The target is a cathepsin propeptide inhibitor domain-containing protein from Anguilliformes.

Target sequence: MTAMAKNLEKKPEIYDNNDGNVDKDWKDWKTKHGKSYNTPEEEEKRKNAWLETRVRVTEHNKKYLDGKETYSQAANQFADLLPGEGPPTGLIMPK

Starting nanobody, numbered sequentially along the chain: DVQLVESGGGLVQAGGSLRLSCAASGFDVEYYRMYWGRQAPGKGREWVSGIDFWDGDPAYASSVKGRFTISRDNAKNTLYLQMNNLKPEDTALYYCARRVYSDGRFQLYWGQGTQVTVSS

Co-folded model of the target and the binder:
């Protein structure tokens, strides 16, 4: 048995963008990944993209918990990418 | 200032077509989820169509699927709704909306609307 199979059955990330913790989570995520932005307008766009990534990851991971996907996803250091800047989906969590 | 300005509504006979436009200013439509909704006389506002943030994949209410097509032109900063095979029950004030995170949750901010009237 691999750690990936065990980790695929354990707590994938499920985010709630309406739980009152978004501003704290955003600050923590930026600190964790060394993020800084040149203007408040850029930060607003990036925060919105980060929130949309959290929605996408959560929707995918609910399907994973239902057995409809074989891998979970996470909001990693690329969660603030805008459309067209990088990989089209979130990263697969190997463990 | 953020604005959404809908246009292209009018009077059309059943079976006809219209294309609605939603010109956006003050933000880039490319970086936000965008929607069309409508409000018929005496009814609440209902969701009609939306476009996915990342891939631009469209979604439709069952009552309009196959007849309406949502699209987005990022260069013109404009959202469109092509409406074909219109029916009298499609008569409504049609609005576009931007989804944005505000006051601790995602919210929809709507334009002023454009009237579509479909006669029998």
């Amino acid at each position: 048995m691999t750690a990936m199979a065990k980790n695929l059955e354990k707590k994938p990330e499920i985010y709630d963008n309406n739980d009152g913790n978004v501003d704290k989570d955003w600050k923590d995520w930026k600190t964790k990944h060394g993020k800084s932005y040149n203007t408040p307008e850029e930060e607003e766009k990036r925060k919105n993209a980060w929130l949309e990534t959290r929605v996408r990851v959560t929707e995918h991971n609910k399907k994973y918990l239902d057995g409809k996907e074989t891998y979970s996803q996470a909001a990693n250091q690329f969660a603030d990418l805008l459309p067209g800047e990088g990989p089209p989906t979130g990263l697969i969590m190997p463990k | 200032d953020v604005q959404l300005v809908e246009s292209g509504g009018g009077l059309v006979q059943a079976g006809g077509s219209l294309r609605l436009s939603c010109a956006a200013s003050g933000f880039d439509v490319e970086y936000y989820r965008m929607y069309w909704g409508r409000q018929a006389p005496g009814k609440g506002r209902e969701w009609v169509s939306g476009i996915d943030f990342w891939d631009g994949d469209p979604a439709y209410a069952s009552s309009v699927k196959g007849r309406f097509t949502i699209s987005r032109d990022n260069a013109k900063n404009t959202l469109y709704l092509q409406m074909n095979n219109l029916k009298p029950e499609d008569t409504a004030l049609y609005y576009c909306a931007r989804r944005v995170y505000s006051d601790g949750r995602f919210q929809l901010y709507w334009g002023q609307g454009t009237q579509v009237t479909v006669s029998s």

All the structures and binding effects here are computed predictions, and none has been measured in a laboratory.

## Variant 1: Y31F/W54L/D55W

We begin with Y31F/W54L/D55W. The predicted effect on the binder's hold on the target: far looser. In the starting binder, Y31 in CDR1 lies against target K45, L82 and P83. In CDR2, W54 rests on target R56 and P83, while D55 forms a salt bridge to R56. The variant has no reliable bound structure. Removing the aspartate's charge may hurt, but we cannot single out one change.

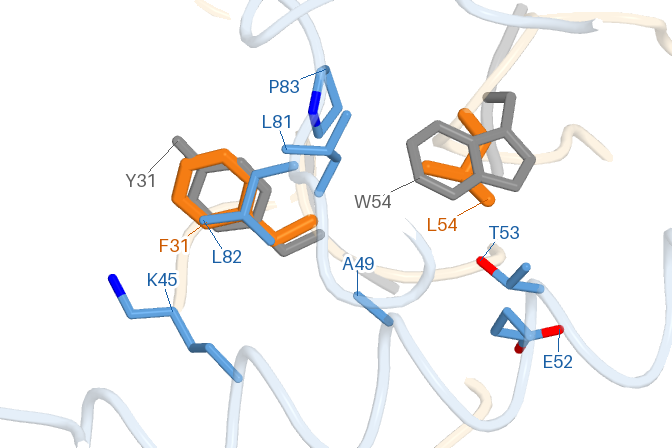
W54L and Y31F near target K45, E52 and P83, with old side chains gray, new ones orange and target residues blue. These views use one predicted model apiece and draw its polar contacts as dashes; the discussion ignores those that don't recur across predictions.

## Variant 2: F53W

We would expect F53W to bind much more weakly than the starting design. Binder F53, in CDR2, sits among target A49, E52 and P83, where a helix meets a loop. With tryptophan, the binder cannot be placed with confidence, perhaps because the double ring is too bulky.

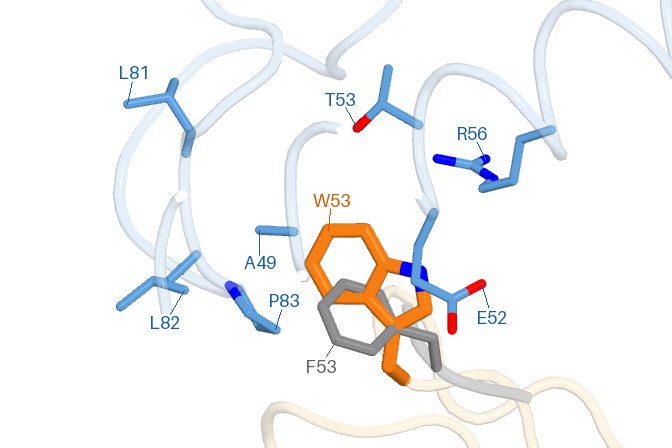
F53W beside target A49, E52 and P83.

## Variant 3: W54F

According to the modelling, W54F greatly decreases binding. The binder's tryptophan offers a broad aromatic face to target R56 and P83. Phenylalanine may cover them less well, though we have no trustworthy structure to check.

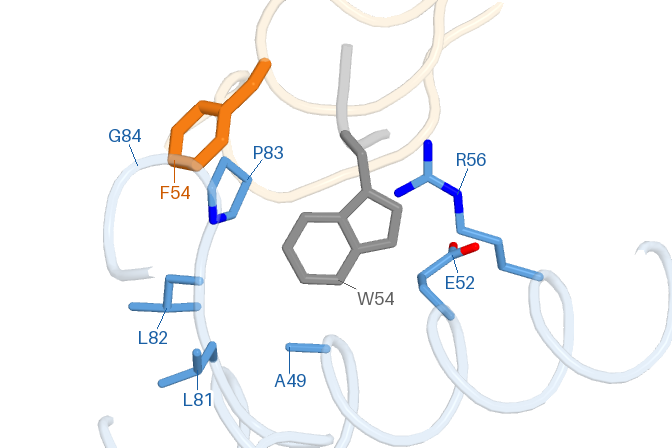
W54F, laid onto the earlier design's pose, near target E52, R56 and P83.

## Variant 4: Y31W/R33K/F53Y

Under Y31W/R33K/F53Y, predicted affinity drops sharply. Both binder rings touch target P83 and both grow, while R33 in CDR1, which pairs with target E52, keeps its charge but changes shape. No clear binding arrangement emerges, and any of these changes could be responsible.

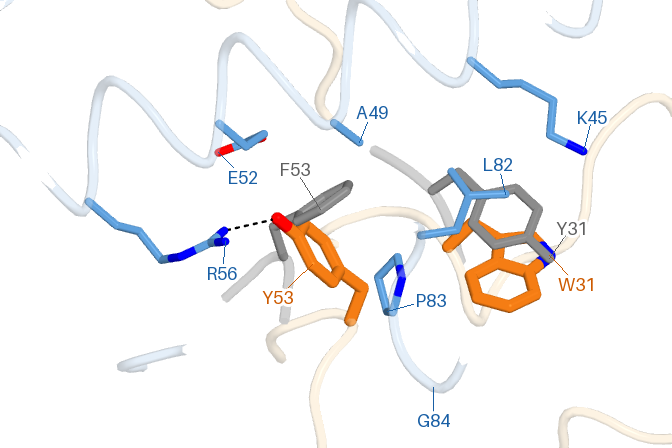
F53Y and Y31W near target K45, A49, E52 and P83.

## Variant 5: F53L/R99L/G104A

With F53L/R99L/G104A, the binder is predicted to fall far short of the starting design. It gives up the ring at 53 and the CDR3 arginine that pairs with target E52, and adds a methyl group where G104 grazes target N17 and N18. Its placement becomes uncertain, and we cannot separate the causes.

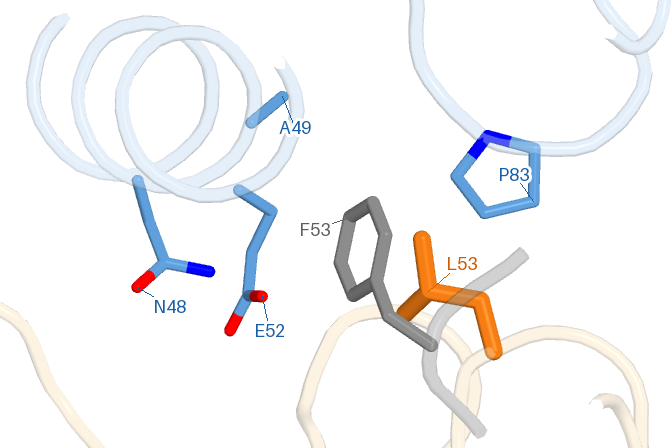
F53L, superimposed on the earlier design's pose, beside target A49, E52 and P83.

## Variant 6: D57E

D57E is expected to raise affinity. Neither aspartate nor the longer glutamate at this CDR2 position keeps in contact with the target. Elsewhere, binder Y101 gains packing against target K47, but the contacts offer no direct explanation. We carry D57E forward in the best design so far.

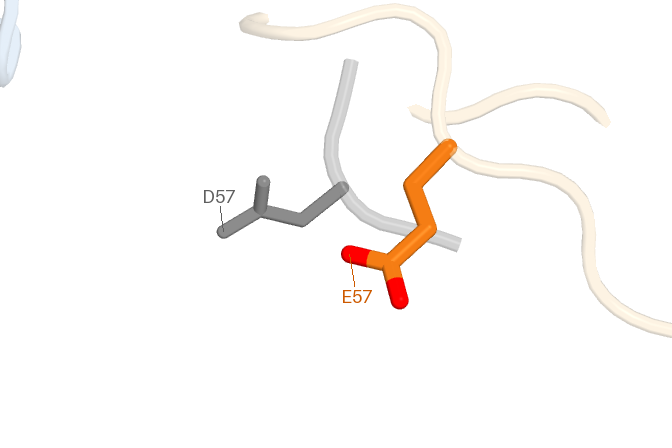
D57E, with no target residue close enough to be drawn.

## Variant 7: W54F

Now we try W54F with D57E in place. The predicted hold on the target: looser than the best design so far. Phenylalanine keeps the tryptophan's contacts with target E52, T53 and R56 but loses P83, suggesting that the smaller ring cannot span helix and loop. Binder Y32 and R98 also lose their polar links to target E44, while Y101 trades target K47 for N17.

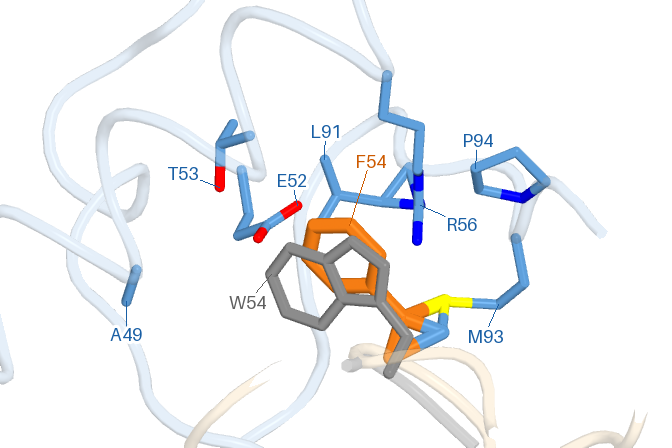
W54F beside target E52, T53 and R56.

## Variant 8: R33H

We would expect R33H to bind far more weakly than the best design so far. The binder's arginine both packs against target E52 and forms a salt bridge with it. Histidine is shorter and mostly neutral, which may be why no convincing complex appears.

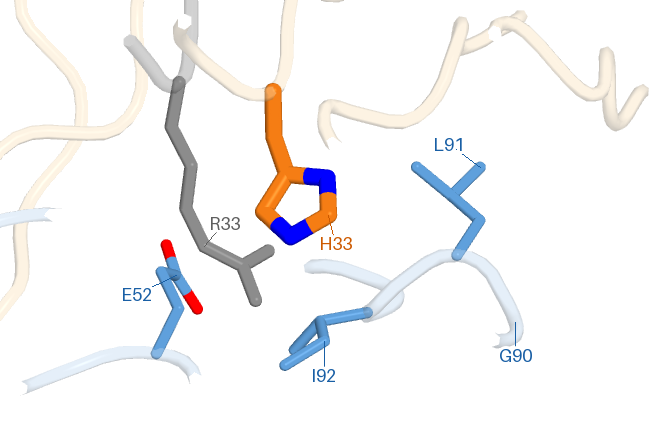
R33H near target E52, L91 and I92.

## Variant 9: Y101I/G104N/F106T

In the modelling, Y101I/G104N/F106T decreases binding severely. Beforehand, in CDR3, Y101 lies against target V22, K47 and L51, G104 brushes target D23, and F106 covers target N17 and L51. Afterwards, the binder has no well-defined position. Losing both rings around the hydrophobic L51 is a plausible cause, though no change is isolated.

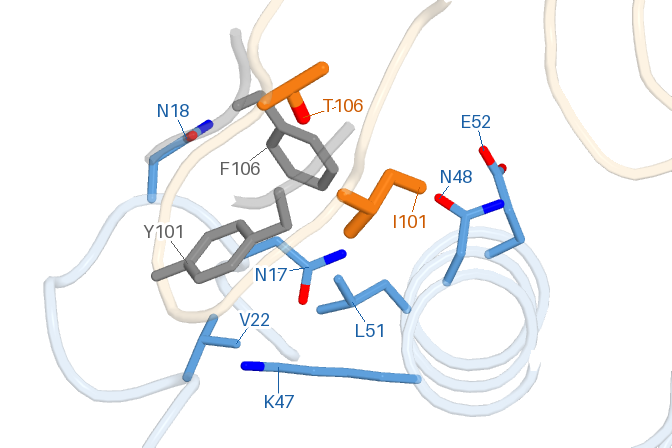
Y101I and F106T, laid onto the earlier design's pose, near target N17, V22 and L51.

## Variant 10: Y32R

Under Y32R, computed affinity falls steeply. Binder Y32, in CDR1, hydrogen-bonds to target E44 and leans on N48. Arginine might seem a natural partner for glutamate, yet it yields no dependable structure. The ring's shape may matter more here than opposite charge.

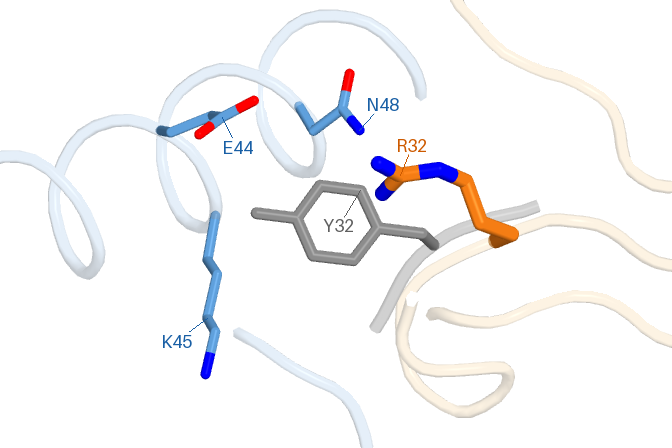
Y32R beside target E44, K45 and N48.

## Variant 11: F106L

With F106L, the binder is predicted to perform about like the best design so far. Leucine keeps the packing against target N17, loses L51 and gains a backbone hydrogen bond to target N18. These effects may cancel, and we keep F106.

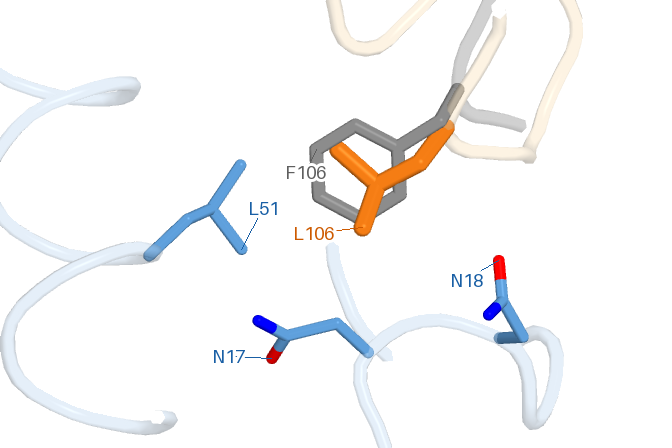
F106L beside target N17, N18 and L51.

## Variant 12: D28E

D28E is expected to increase affinity. In CDR1, the aspartate only skims target K45, whereas glutamate forms a salt bridge with it, presumably because the extra methylene brings the charge within reach. Binder Y32 also gains packing against target E44. D28E joins D57E in the best design so far.

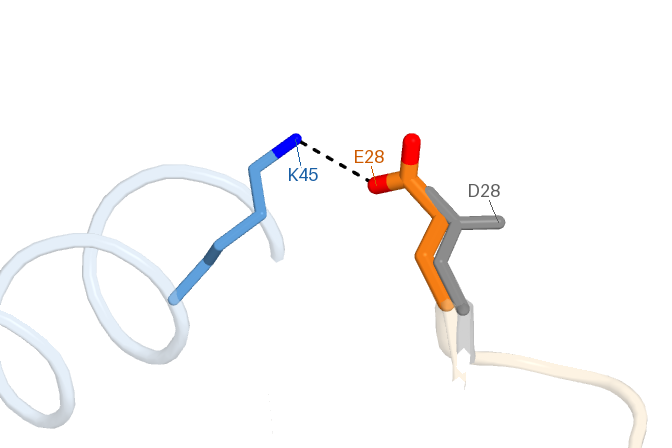
D28E beside target K45.

## Variant 13: F53M

Next is F53M. The modelled hold on the target: much looser. Methionine touches target A49, E52 and P83, just as phenylalanine does. However, binder Y31 loses its backbone hydrogen bond to target N48, and Y32 lets go of target E44. New contacts, from binder Y101 to target N17 and N48 and from F106 to target E52, apparently do not compensate. Since tryptophan also fares poorly, this position may need both rigidity and the size of phenylalanine.

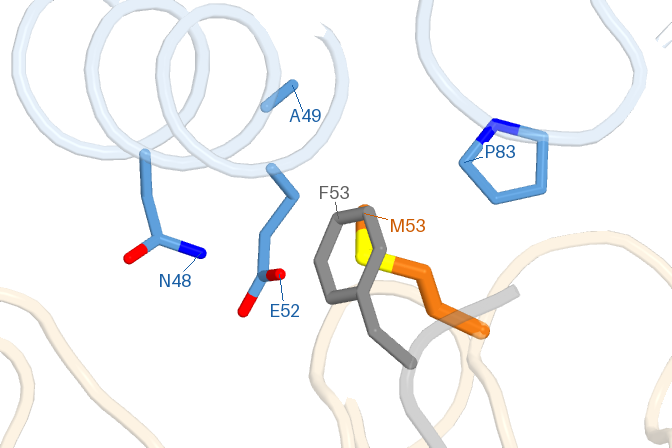
F53M among target N48, A49, E52 and P83.

## Variant 14: D52E/D103G/F106Y

We would expect D52E/D103G/F106Y to bind more tightly than the best design so far. Binder positions 52, in CDR2, and 103, in CDR3, make no lasting target contact before or after. Y106 keeps the packing against target N17 and L51 and adds a hydrogen bond to N17. Its hydroxyl is a tempting explanation, but the other changes may contribute. All three go forward.

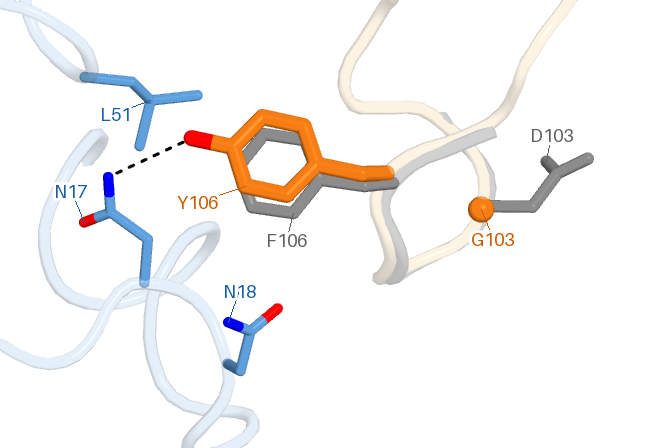
F106Y and D103G with target N17, N18 and L51.

## Variant 15: W54Y

According to the modelling, W54Y decreases binding. Tyrosine retains contact with target E52, R56 and P83, and replaces packing against T53 with a hydrogen bond. As with phenylalanine, a single ring seems a poorer match than tryptophan's broad surface.

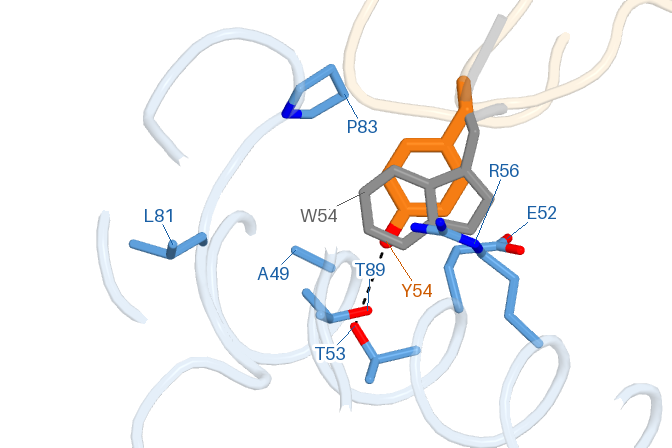
W54Y beside target E52, T53, R56 and P83.

## Variant 16: Y101K

Under Y101K, predicted affinity plunges. The binder's tyrosine covers target V22 and L51, and with lysine the bound arrangement is left unresolved. A flexible, charged side chain probably suits this hydrophobic patch poorly.

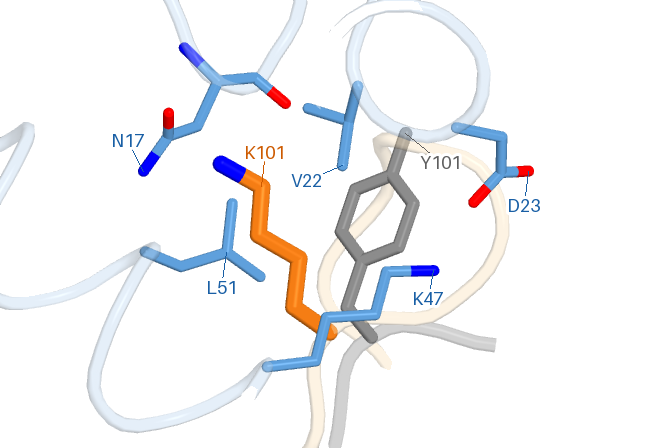
Y101K, overlaid on the earlier design's pose, near target V22, K47 and L51.

## What this target wants

The best design overall carries D28E/D52E/D57E/D103G/F106Y and is predicted to bind far better than the starting nanobody, with a confidently modelled interface.

Final sequence: DVQLVESGGGLVQAGGSLRLSCAASGFEVEYYRMYWGRQAPGKGREWVSGIEFWDGEPAYASSVKGRFTISRDNAKNTLYLQMNNLKPEDTALYYCARRVYSGGRYQLYWGQGTQVTVSS

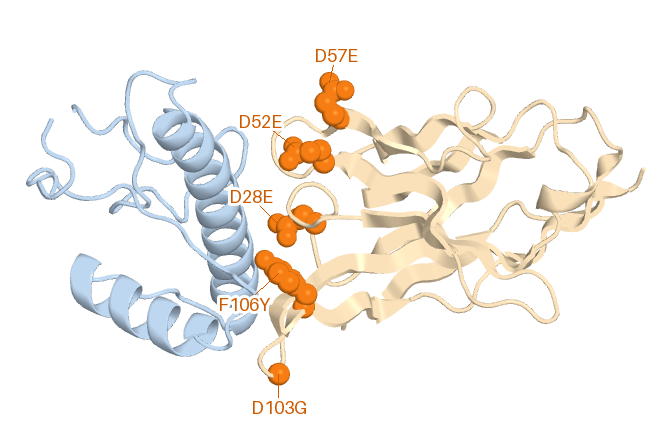
The whole final complex, with the target pale blue, the binder pale orange and side chains that differ from the start as orange spheres.

The predictions favor an aromatic core on the binder: Y31 against target K45, L82 and P83; Y32 against E44 and N48; F53 against A49, E52 and P83; W54 reaching from R56 to P83; and Y101 over V22 and L51. Around it, they favor complementary charges with enough reach: binder R33 and R99 for target E52, binder R98 for target E44, and binder E28 for target K45.

Binder position 106 is more forgiving. It tolerates leucine, and in the best design holds a tyrosine that hydrogen-bonds to target N17. The predicted gains come from changes that leave the core intact. What the predictions disfavor is replacing F53, shrinking W54, swapping R33 for histidine, or putting a positive side chain in place of Y32 or Y101.